# Reading an antibody interface with acylphosphatase

The target is acylphosphatase from Sorangium cellulosum, a small enzyme that hydrolyses acyl phosphates. The site spans several strands and their neighbouring loops, including a stretch near the C-terminus.

Target sequence: MGLKQVQLFVRGRVQGVFFRASTQREAKRLGLTGWVKNRSDGSVEVLAEGEEDELKELIAWANRGPSAARVERVDVRWRGFSGDFFDFRITD

Starting antibody Fv: VH: QVQLVQSGAEVKKPGASVKVSCKASGYDFIKGIIHWVRQAPGQGLEWMGYINSRFNVQKYAQNFQDRVTMTRDTSISTAYMELSRLRSDDTAVYYCARGSYDKPIPNGLLYWGQGTTVTVSS VL: DIVMSQSPSSLSASVGDRVTITCKSSQSILYEGFDEYFLAWYQQKPGKSPKLLIYWADSLESGVPDRFSGSGSGTDFTLTISSLQPEDFATYYCQQYANGNTFGQGTKLEIK

This is the structural model for those sequences.
């Protein structure tokens, strides 16, 4: 178990439903750093770093999403921990 | 305002160690990554490594990996760089620096300490 | 490690001249998620700490005069000063921060 980075592409009806704000809240609760943004293709992109177990929790949460969202798929890309982030930010 | 204030000049003999401090103010210290960069007399900038204050995780440049230790004390908002087994070619000005936090991804080193001169001579 | 090569090592120029300094990386420094090149340019005057001029290859740091500009892609990057001022005589460094951190060896800009 150790520090990792994960990149998520969340697909479905996921923009305009408080997905980014909910992701930030969940990531901060889990002690994760990184960012979340809306993409022009309608997906939400997340880059998160922290403990692997907490990252797995974030992925599980992202597959459900906030109540107004309809998550169809979450594409997951695991990477090594960069150490480049110290907070979790919403970006556009 | 973000400020980085470093400890004073050091004179050391070969084989000794030096520990340089970098006291941060003007931001939440755990929301920062402190880099260490040195510059030998008349030479260019050389990156030594960084410490992520939030995770207490370090990354070191390969040529310093076996001699450098970077630590921090969050209670006094201070980062430290310790270089062991000093040689005469470690004579340099040592800087701490950090990036801006106005973007979610790295954007260069905006804030620099004043530098600490370390002289290693027999 | 990614090697950064600057050229020239030094140059002489007059106030008002247009100056170009180049920096080449040994491999791509593109950050995939944002399509930004992780390249910065710094100015350093004798006895002073470096000053950030440009980040992400072409983004001007706040408070830096707009006669400074950055450009480039792939592995080839340039810093341009469109009309030199007396205060621009300094040493300039590029830095990649995409994979580790590496500075170029520097370019000393002297008054002619």
């Amino acid at each position: 178990m150790g520090l990792k980075q994960v990149q998520l592409f969340v697909r479905g009806r996921v923009q305009g439903v408080f997905f980014r704000a909910s992701t930030q809240r969940e990531a901060k609760r889990l002690g994760l750093t990184g960012w979340v943004k809306n993409r022009s293709d309608g997906s939400v992109e997340v880059l998160a770093e922290g403990e692997e177990d907490e990252l797995k929790e974030l992925i599980a949460w992202a597959n459900r999403g906030p109540s107004a969202a309809r998550v169809e798929r979450v594409d997951v890309r695991w990477r090594g921990f960069s150490g480049d982030f110290f907070d979790f930010r919403i970006t556009d | 305002q973000v400020q980085l204030v470093q400890s004073g000049a050091e004179v050391k003999k070969p084989g000794a160690s030096v520990k340089v401090s970098c006291k941060a103010s003007g931001y939440d210290f755990i929301k920062g990554i402190i880099h260490w960069v040195r510059q030998a007399p008349g030479q260019g900038l050389e990156w030594m490594g960084y410490i992520n204050s939030r995770f207490n995780v370090q990354k070191y440049a390969q040529n310093f990996q076996d001699r450098v230790t970077m630590t921090r004390d969050t209670s006094i908002s201070t980062a430290y760089m310790e270089l062991s087994r000093l040689r005469s070619d470690d004579t340099a000005v040592y800087y701490c620096a950090r990036g801006s936090y106005d973007k979610p991804i790295p954007n260069g080193l905006l804030y620099w300490g004043q530098g600490t001169t370390v002289t290693v001579s027999s | 490690d990614i090697v950064m090569s600057q050229s020239p090592s030094s140059l002489s120029a007059s106030v008002g001249d247009r100056v170009t300094i180049t920096c080449k990386s040994s491999q791509s420094i593109l950050y995939e998620g944002f399509d930004e090149y992780f390249l910065a340019w710094y100015q350093q005057k004798p006895g002073k700490s470096p000053k950030l001029l440009i980040y992400w290859a072409d983004s001007l740091e706040s408070g830096v005069p707009d006669r400074f500009s950055g450009s480039g892609s792939g592995t080839d990057f340039t810093l341009t000063i469109s009309s030199l001022q007396p205060e621009d005589f300094a040493t300039y460094y590029c830095q990649q921060y995409a994979n580790g951190n590496t500075f170029g060896q520097g370019t000393k800009l002297e008054i002619k």

Nothing here is measured; all structures and effects on binding are a model's predictions. Numbering runs sequentially along each chain. Binder residues carry the prefix VH or VL, and unprefixed residues belong to the target.

At the outset, VH covers much of the stretch from Phe81 to Thr91, while VL meets the strand bearing Trp35 and Lys37. Each candidate is compared with the parent sequence, meaning the best design so far.

## CDR-L1 and the target's strands

VL Y31L replaces a tyrosine that only grazes Trp35, Leu47 and Phe85. How does this candidate bind compared with the parent sequence?

Result: It is predicted to bind more weakly. The modelled complex is too uncertain for its contacts to explain why.

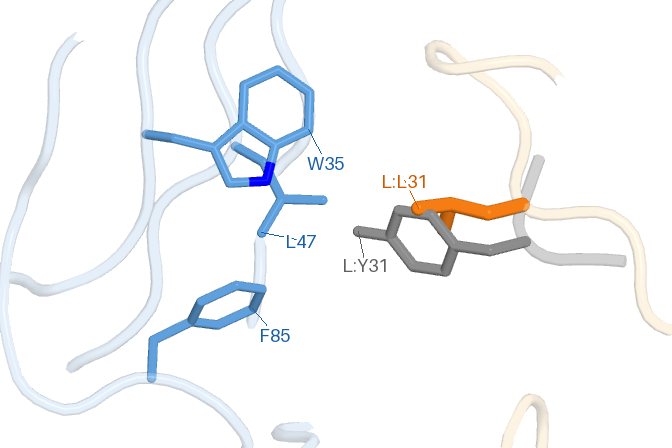
VL Y31L beside Trp35, Leu47 and Phe85, with the old side chain gray, the new one orange and target residues blue. In every panel, a dashed line is a polar contact in that particular model; the discussion ignores those that don't recur across predictions.

VL G33F puts a ring on a glycine whose backbone hydrogen-bonds to Lys37. Does the antibody bind more or less avidly?

Result: More avidly, the prediction says, and this becomes the parent sequence. The phenylalanine keeps the backbone bond and lies against Trp35, Lys37, Glu45 and Leu47. That added surface probably outweighs the packing lost between VH Ile105 and Trp35 and between VH Pro106 and Asp84.

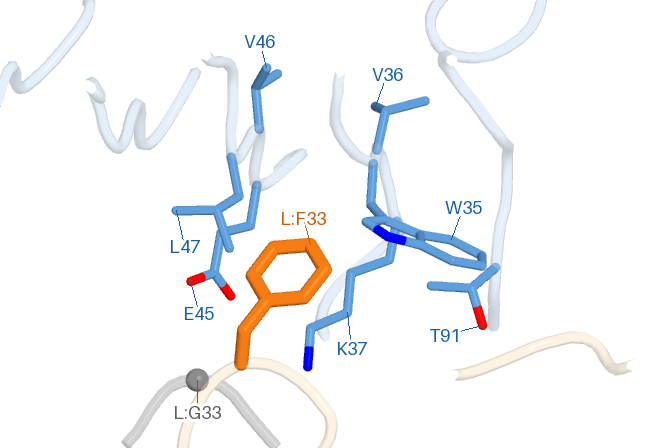
VL G33F with target Trp35, Lys37, Glu45 and Leu47.

## VH along the target's C-terminal stretch

VH I105L reshapes a side chain that now just brushes Trp35 and Thr91. Would this candidate bind less well?

Result: No, it is expected to bind about as well, and isoleucine stays. Leucine also skims Trp35, so the two greasy side chains seem interchangeable here.

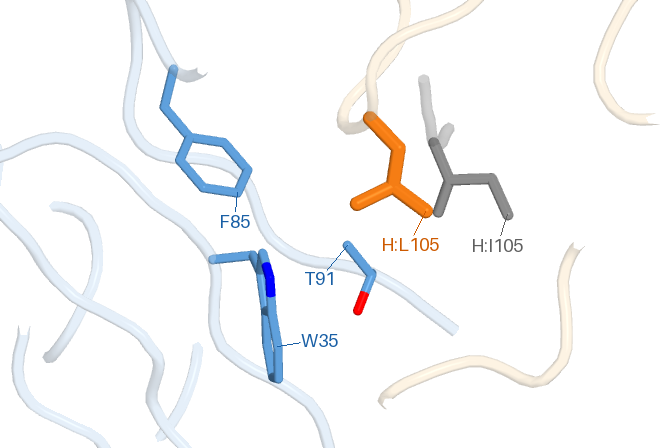
VH I105L with target Trp35, Phe85 and Thr91.

VH Y101R replaces a tyrosine that rests on Phe86 and hydrogen-bonds through its backbone to Arg89. How does binding compare?

Result: Predicted binding is weaker. Arginine keeps both contacts and forms a salt bridge with Asp87, while VH Ile33 picks up Phe85. However, the new positive charge lies close to Arg89, and repulsion may cost more than the bridge provides.

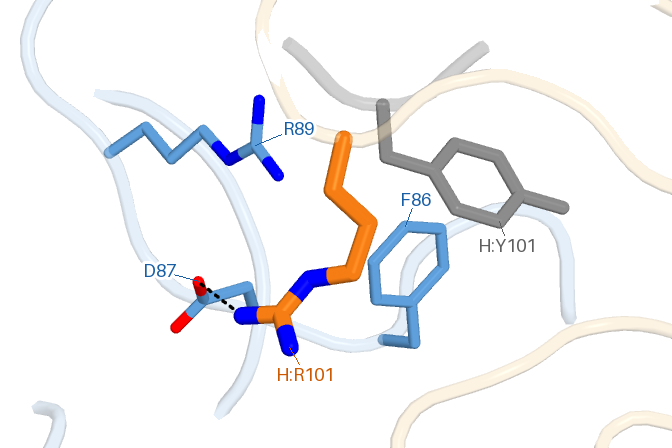
VH Y101R with target Phe86, Asp87 and Arg89.

VH I33Q puts an amide where isoleucine sits against Asp84 and Phe86. Is the target held more or less avidly?

Result: Less avidly, by the model's estimate. Glutamine retains Phe86 and hydrogen-bonds to the Gly83 backbone but gives up Asp84. The bond may not repay the lost packing and the cost of stripping water from an amide.

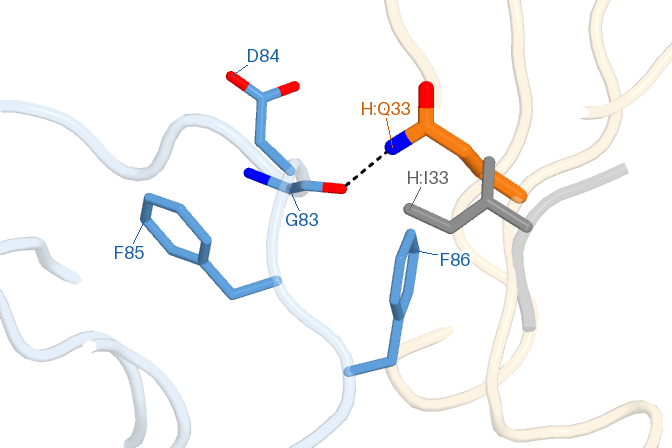
VH I33Q with target Gly83, Asp84 and Phe86.

VH K59S shortens a lysine that, in this parent sequence, scarcely reaches Ser82. Would the candidate bind less well?

Result: Yes, less well in the prediction. Serine makes no lasting contact with the target. The lysine's reach or charge may help, though its faint contact does not settle the matter.

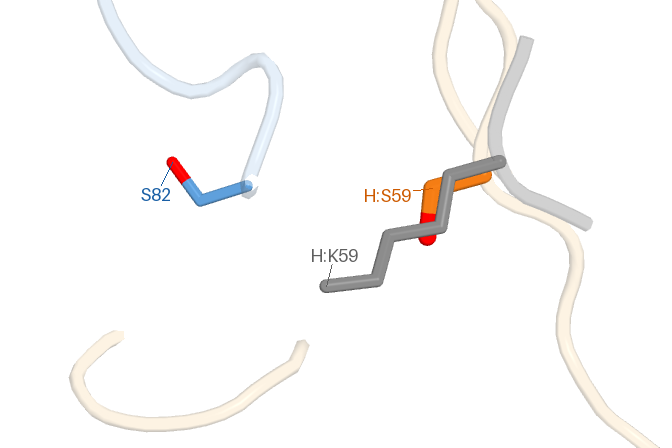
VH K59S with target Ser82.

## Around target Trp35

VL F33S puts a small polar side chain in place of the ring lying on Trp35, Lys37, Glu45 and Leu47. How does this candidate compare with the parent sequence?

Result: It is predicted to bind far more tightly and becomes the parent sequence. Serine keeps the Trp35 contact and the backbone bond to Lys37, and adds a hydrogen bond to Glu45. Elsewhere, VH Ile33 settles against Phe85, VH Pro104 against Arg89 and VH Pro106 against Asp84. A hydroxyl plausibly suits the charged Glu45 better than a ring does, and the smaller side chain may let VH seat more closely.

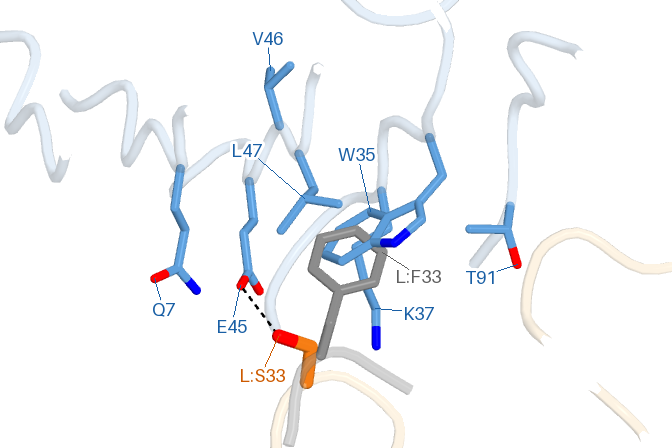
VL F33S with target Gln7, Trp35, Lys37 and Glu45.

VH I105K brings a charge to a position now in light contact with Trp35 and Phe85. Does the antibody bind more or less avidly?

Result: Far less avidly, according to the model. Lysine finds no steady partner. VH Arg54 loses Thr33 and Phe86, and VH Pro104 loses Arg89, although VH Lys59 gains a salt bridge to Asp84 and VH Lys103 a backbone bond to Arg89. Since leucine is tolerated, charge beside the aromatic rings is the likely problem.

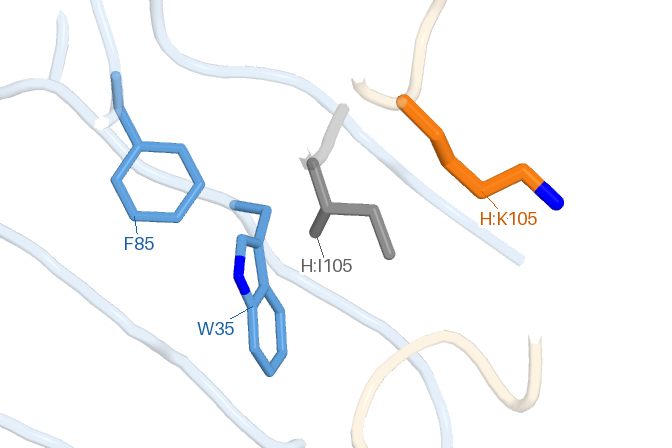
VH I105K with target Trp35 and Phe85.

VL Y31E replaces a tyrosine that now both leans on Trp35 and hydrogen-bonds to it. Would this candidate bind less well?

Result: Yes, its computed binding is weaker. Glutamate holds no stable contact, and VH Ile33 slips off Phe85, though VH Lys103 gains a backbone bond to Arg89. Like leucine, glutamate probably cannot stand in for a hydroxyl-bearing ring.

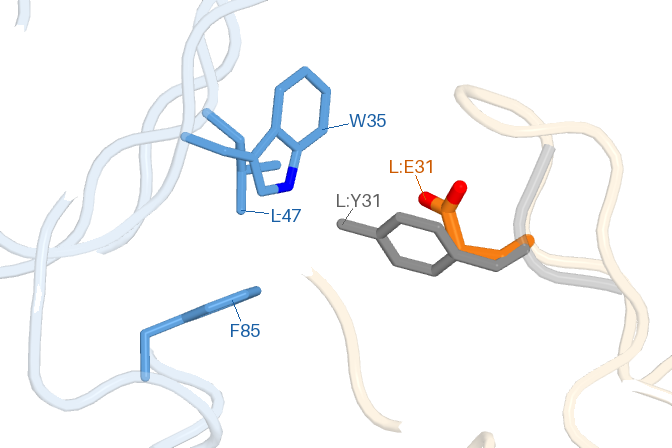
VL Y31E with target Trp35, Leu47 and Phe85.

## The target loop from Ser82 to Phe86

VH Y50L removes a tyrosine that covers Gly83 and hydrogen-bonds to Asp84 and the Ser82 backbone. How does binding compare?

Result: The candidate is predicted to bind much as the parent sequence does, so tyrosine stays. Leucine only grazes those residues. New contacts elsewhere may compensate: VH Val57 meets Leu3, VH Lys59 bonds to the Phe81 backbone, and the VH Lys103 backbone bonds to Arg89.

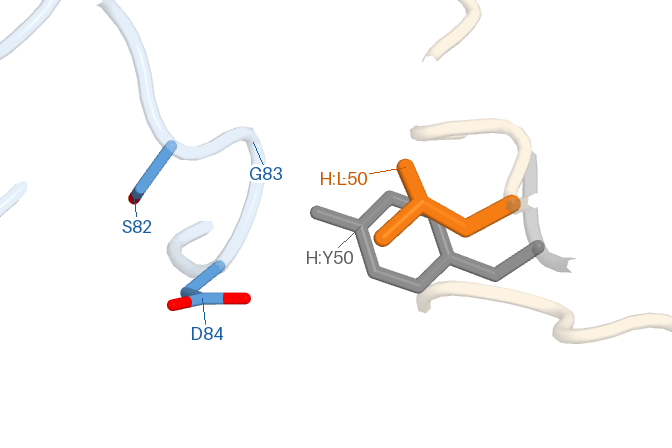
VH Y50L with target Ser82, Gly83 and Asp84.

VH I33Y enlarges a side chain now nestled against Asp84, Phe85 and Phe86. Is the target bound more or less avidly?

Result: Much less avidly, the model suggests. Tyrosine keeps only Phe86. Taken with glutamine, this points to a space suited to a compact, nonpolar side chain.

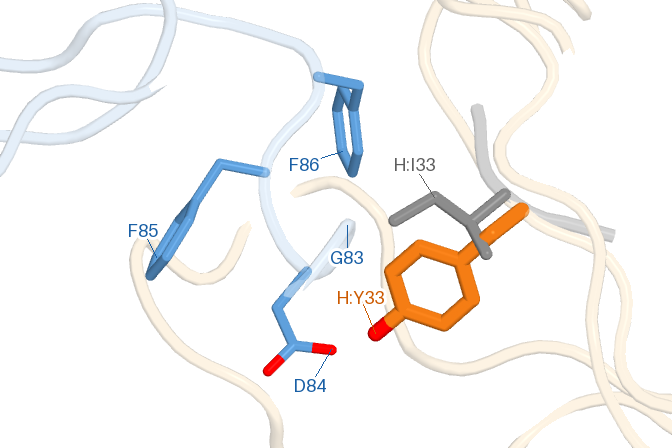
VH I33Y with target Asp84, Phe85 and Phe86.

VH G32N adds a side chain to a glycine at the fringe of Phe86. Would binding suffer?

Result: No, predicted binding is about the same, and glycine is kept. Asparagine is just as marginal to Phe86, apparently adding little and disturbing little.

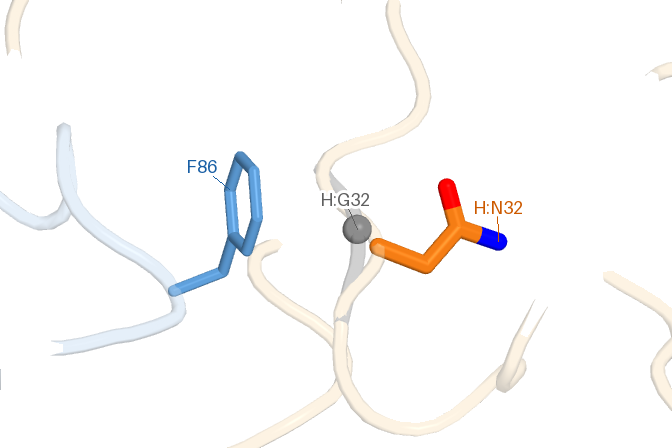
VH G32N with target Phe86.

VH I30K puts a charge where isoleucine just reaches Phe86. How does this candidate bind relative to the parent sequence?

Result: About equally in the model, and the mutation is not carried forward. Lysine has no persistent target contact, so its charge can presumably remain in water.

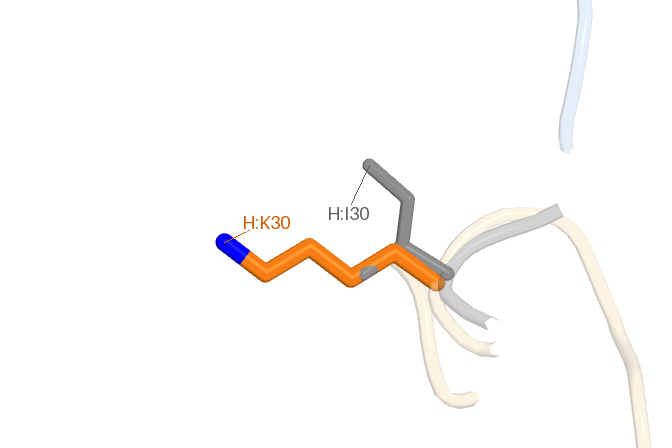
VH I30K, with no target residue near enough to draw.

## The aromatic residues of CDR-L1

VL F34E substitutes an acid for the ring that spans Trp35, Lys37 and Thr91. Does the antibody bind more or less avidly?

Result: Far less avidly, as computed. No reliable arrangement of the complex emerges, so the contacts offer no explanation, though losing the ring is a reasonable suspect.

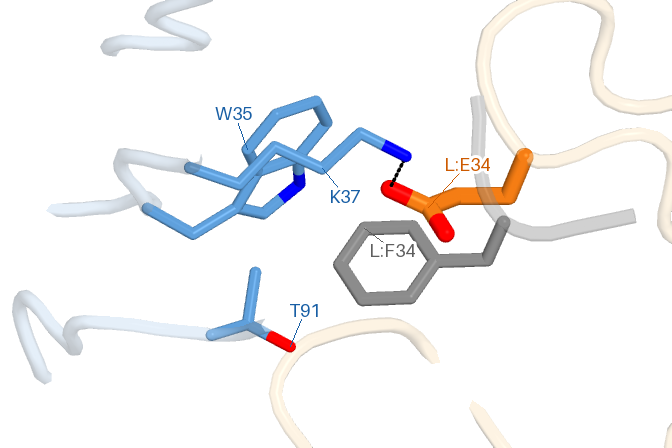
VL F34E with target Trp35, Lys37 and Thr91.

VL F34A trims that same side chain, lying over Trp35, Lys37 and Thr91, to a methyl group. Would this candidate bind less well?

Result: Yes, it is expected to bind far less well. Alanine hardly reaches Trp35 and Lys37, VL Tyr31 loses its hold on Trp35, and VH Arg54 loses its bond to Phe86, although VH Pro106 gains Phe85. With both neutral and charged replacements faring badly, the ring itself seems to matter, perhaps also by bracing its loop.

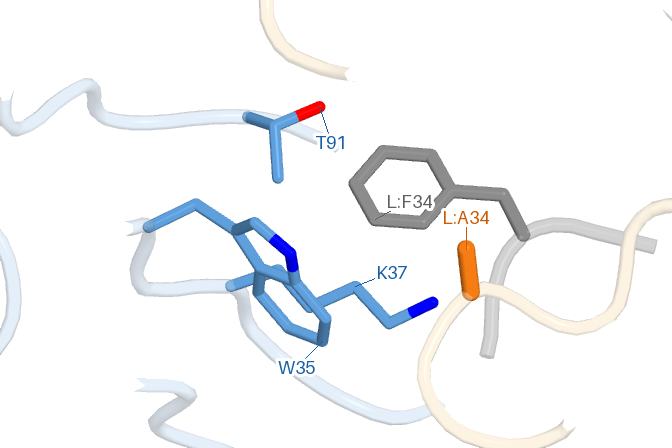
VL F34A with target Trp35, Lys37 and Thr91.

VL Y31W sets a larger ring in place of the tyrosine that touches and hydrogen-bonds to Trp35. How does binding compare?

Result: It is predicted to be far weaker. Tryptophan contacts Trp35 and Phe85 but lacks the hydrogen bond. Leucine, glutamate and tryptophan together suggest that this position depends on tyrosine's particular shape and hydroxyl.

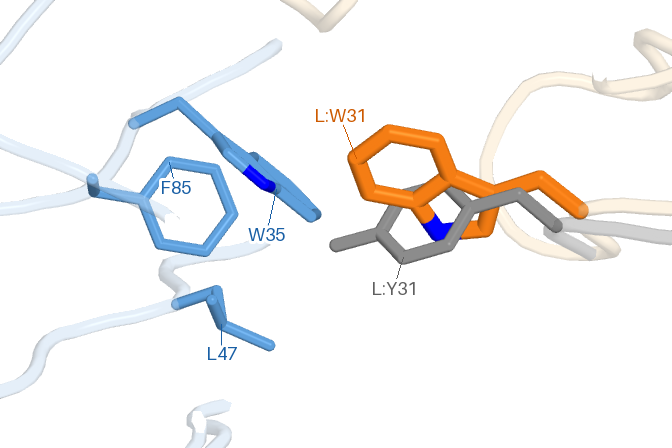
VL Y31W with target Trp35, Leu47 and Phe85.

## Beside target Phe86

VH I30F introduces a ring where isoleucine makes glancing contact with Phe86. Is the target held more or less avidly?

Result: Apparently neither; modelled binding looks unchanged, and isoleucine stays. Like lysine, phenylalanine finds no steady contact, suggesting that this position lies at the rim of the interface.

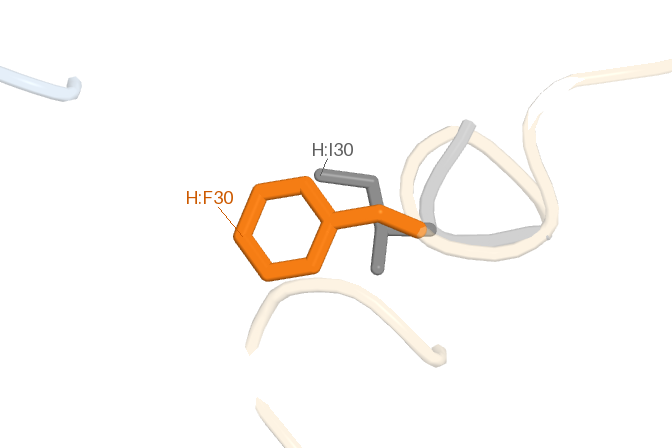
VH I30F, with no target residue near enough to draw.

VH R54Y replaces an arginine that lies along Thr33 and hydrogen-bonds to the Phe86 backbone. Would this candidate bind less well?

Result: No, it is predicted to bind better, and it becomes the parent sequence. Tyrosine fits against Gly31, Thr33 and Phe86 and hydrogen-bonds to the Gly31 backbone. VH Lys103 gains a backbone bond to Arg89, while VH Ile33 loses Phe85. The ring probably covers this uncharged patch better while still offering the backbone a partner.

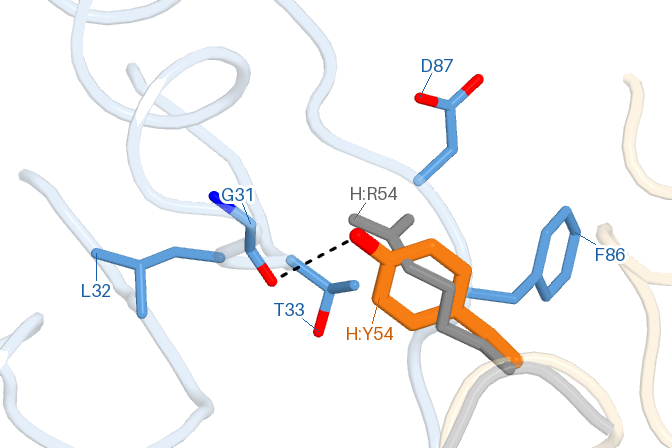
VH R54Y with target Gly31, Thr33 and Phe86.

## The whole interface

The best design overall carries VL G33S, reached by way of phenylalanine, and VH R54Y. It is predicted to bind far better than the start, and its interface is modelled with confidence. In that model, VL Ser33 hydrogen-bonds to Gln7 as well as Glu45.

Final sequence: VH: QVQLVQSGAEVKKPGASVKVSCKASGYDFIKGIIHWVRQAPGQGLEWMGYINSYFNVQKYAQNFQDRVTMTRDTSISTAYMELSRLRSDDTAVYYCARGSYDKPIPNGLLYWGQGTTVTVSS VL: DIVMSQSPSSLSASVGDRVTITCKSSQSILYESFDEYFLAWYQQKPGKSPKLLIYWADSLESGVPDRFSGSGSGTDFTLTISSLQPEDFATYYCQQYANGNTFGQGTKLEIK

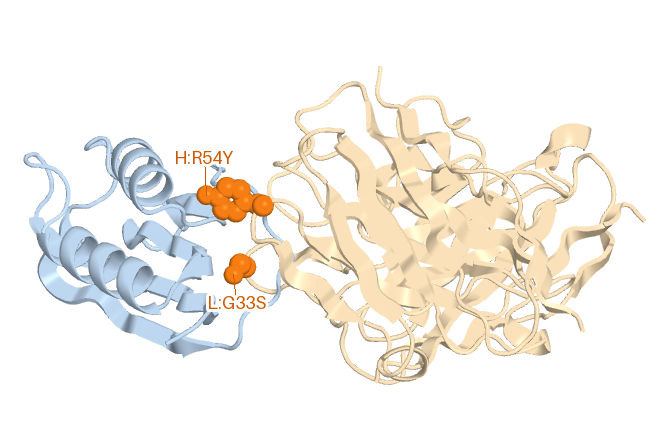
The final complex, with the target pale blue, the binder pale orange and the side chains from VL G33S and VH R54Y as orange spheres.

What, then, does this target want? Around Trp35, the predictions favor the rings of VL Tyr31 and VL Phe34, with a small hydrogen-bonding side chain, VL Ser33, facing Glu45. Around Phe86, they favor compact, nonpolar VH Ile33 and aromatic VH Tyr54 and VH Tyr101. VH Asn52 bonds to the target loop's backbone, and VH Phe55 and VH Val57 cover Phe81, although no candidate tests them.

The predictions also favor an aliphatic residue at VH 105 and lysine over serine at VH 59, despite their light contacts. They tolerate the mutations tried at VH 30, VH 32 and even the well-connected VH 50. They argue against acids at VL 31 and VL 34, positive charge at VH 101 and VH 105, polar or bulky replacements at VH 33, leucine or tryptophan at VL 31, and trimming the ring from VL 34.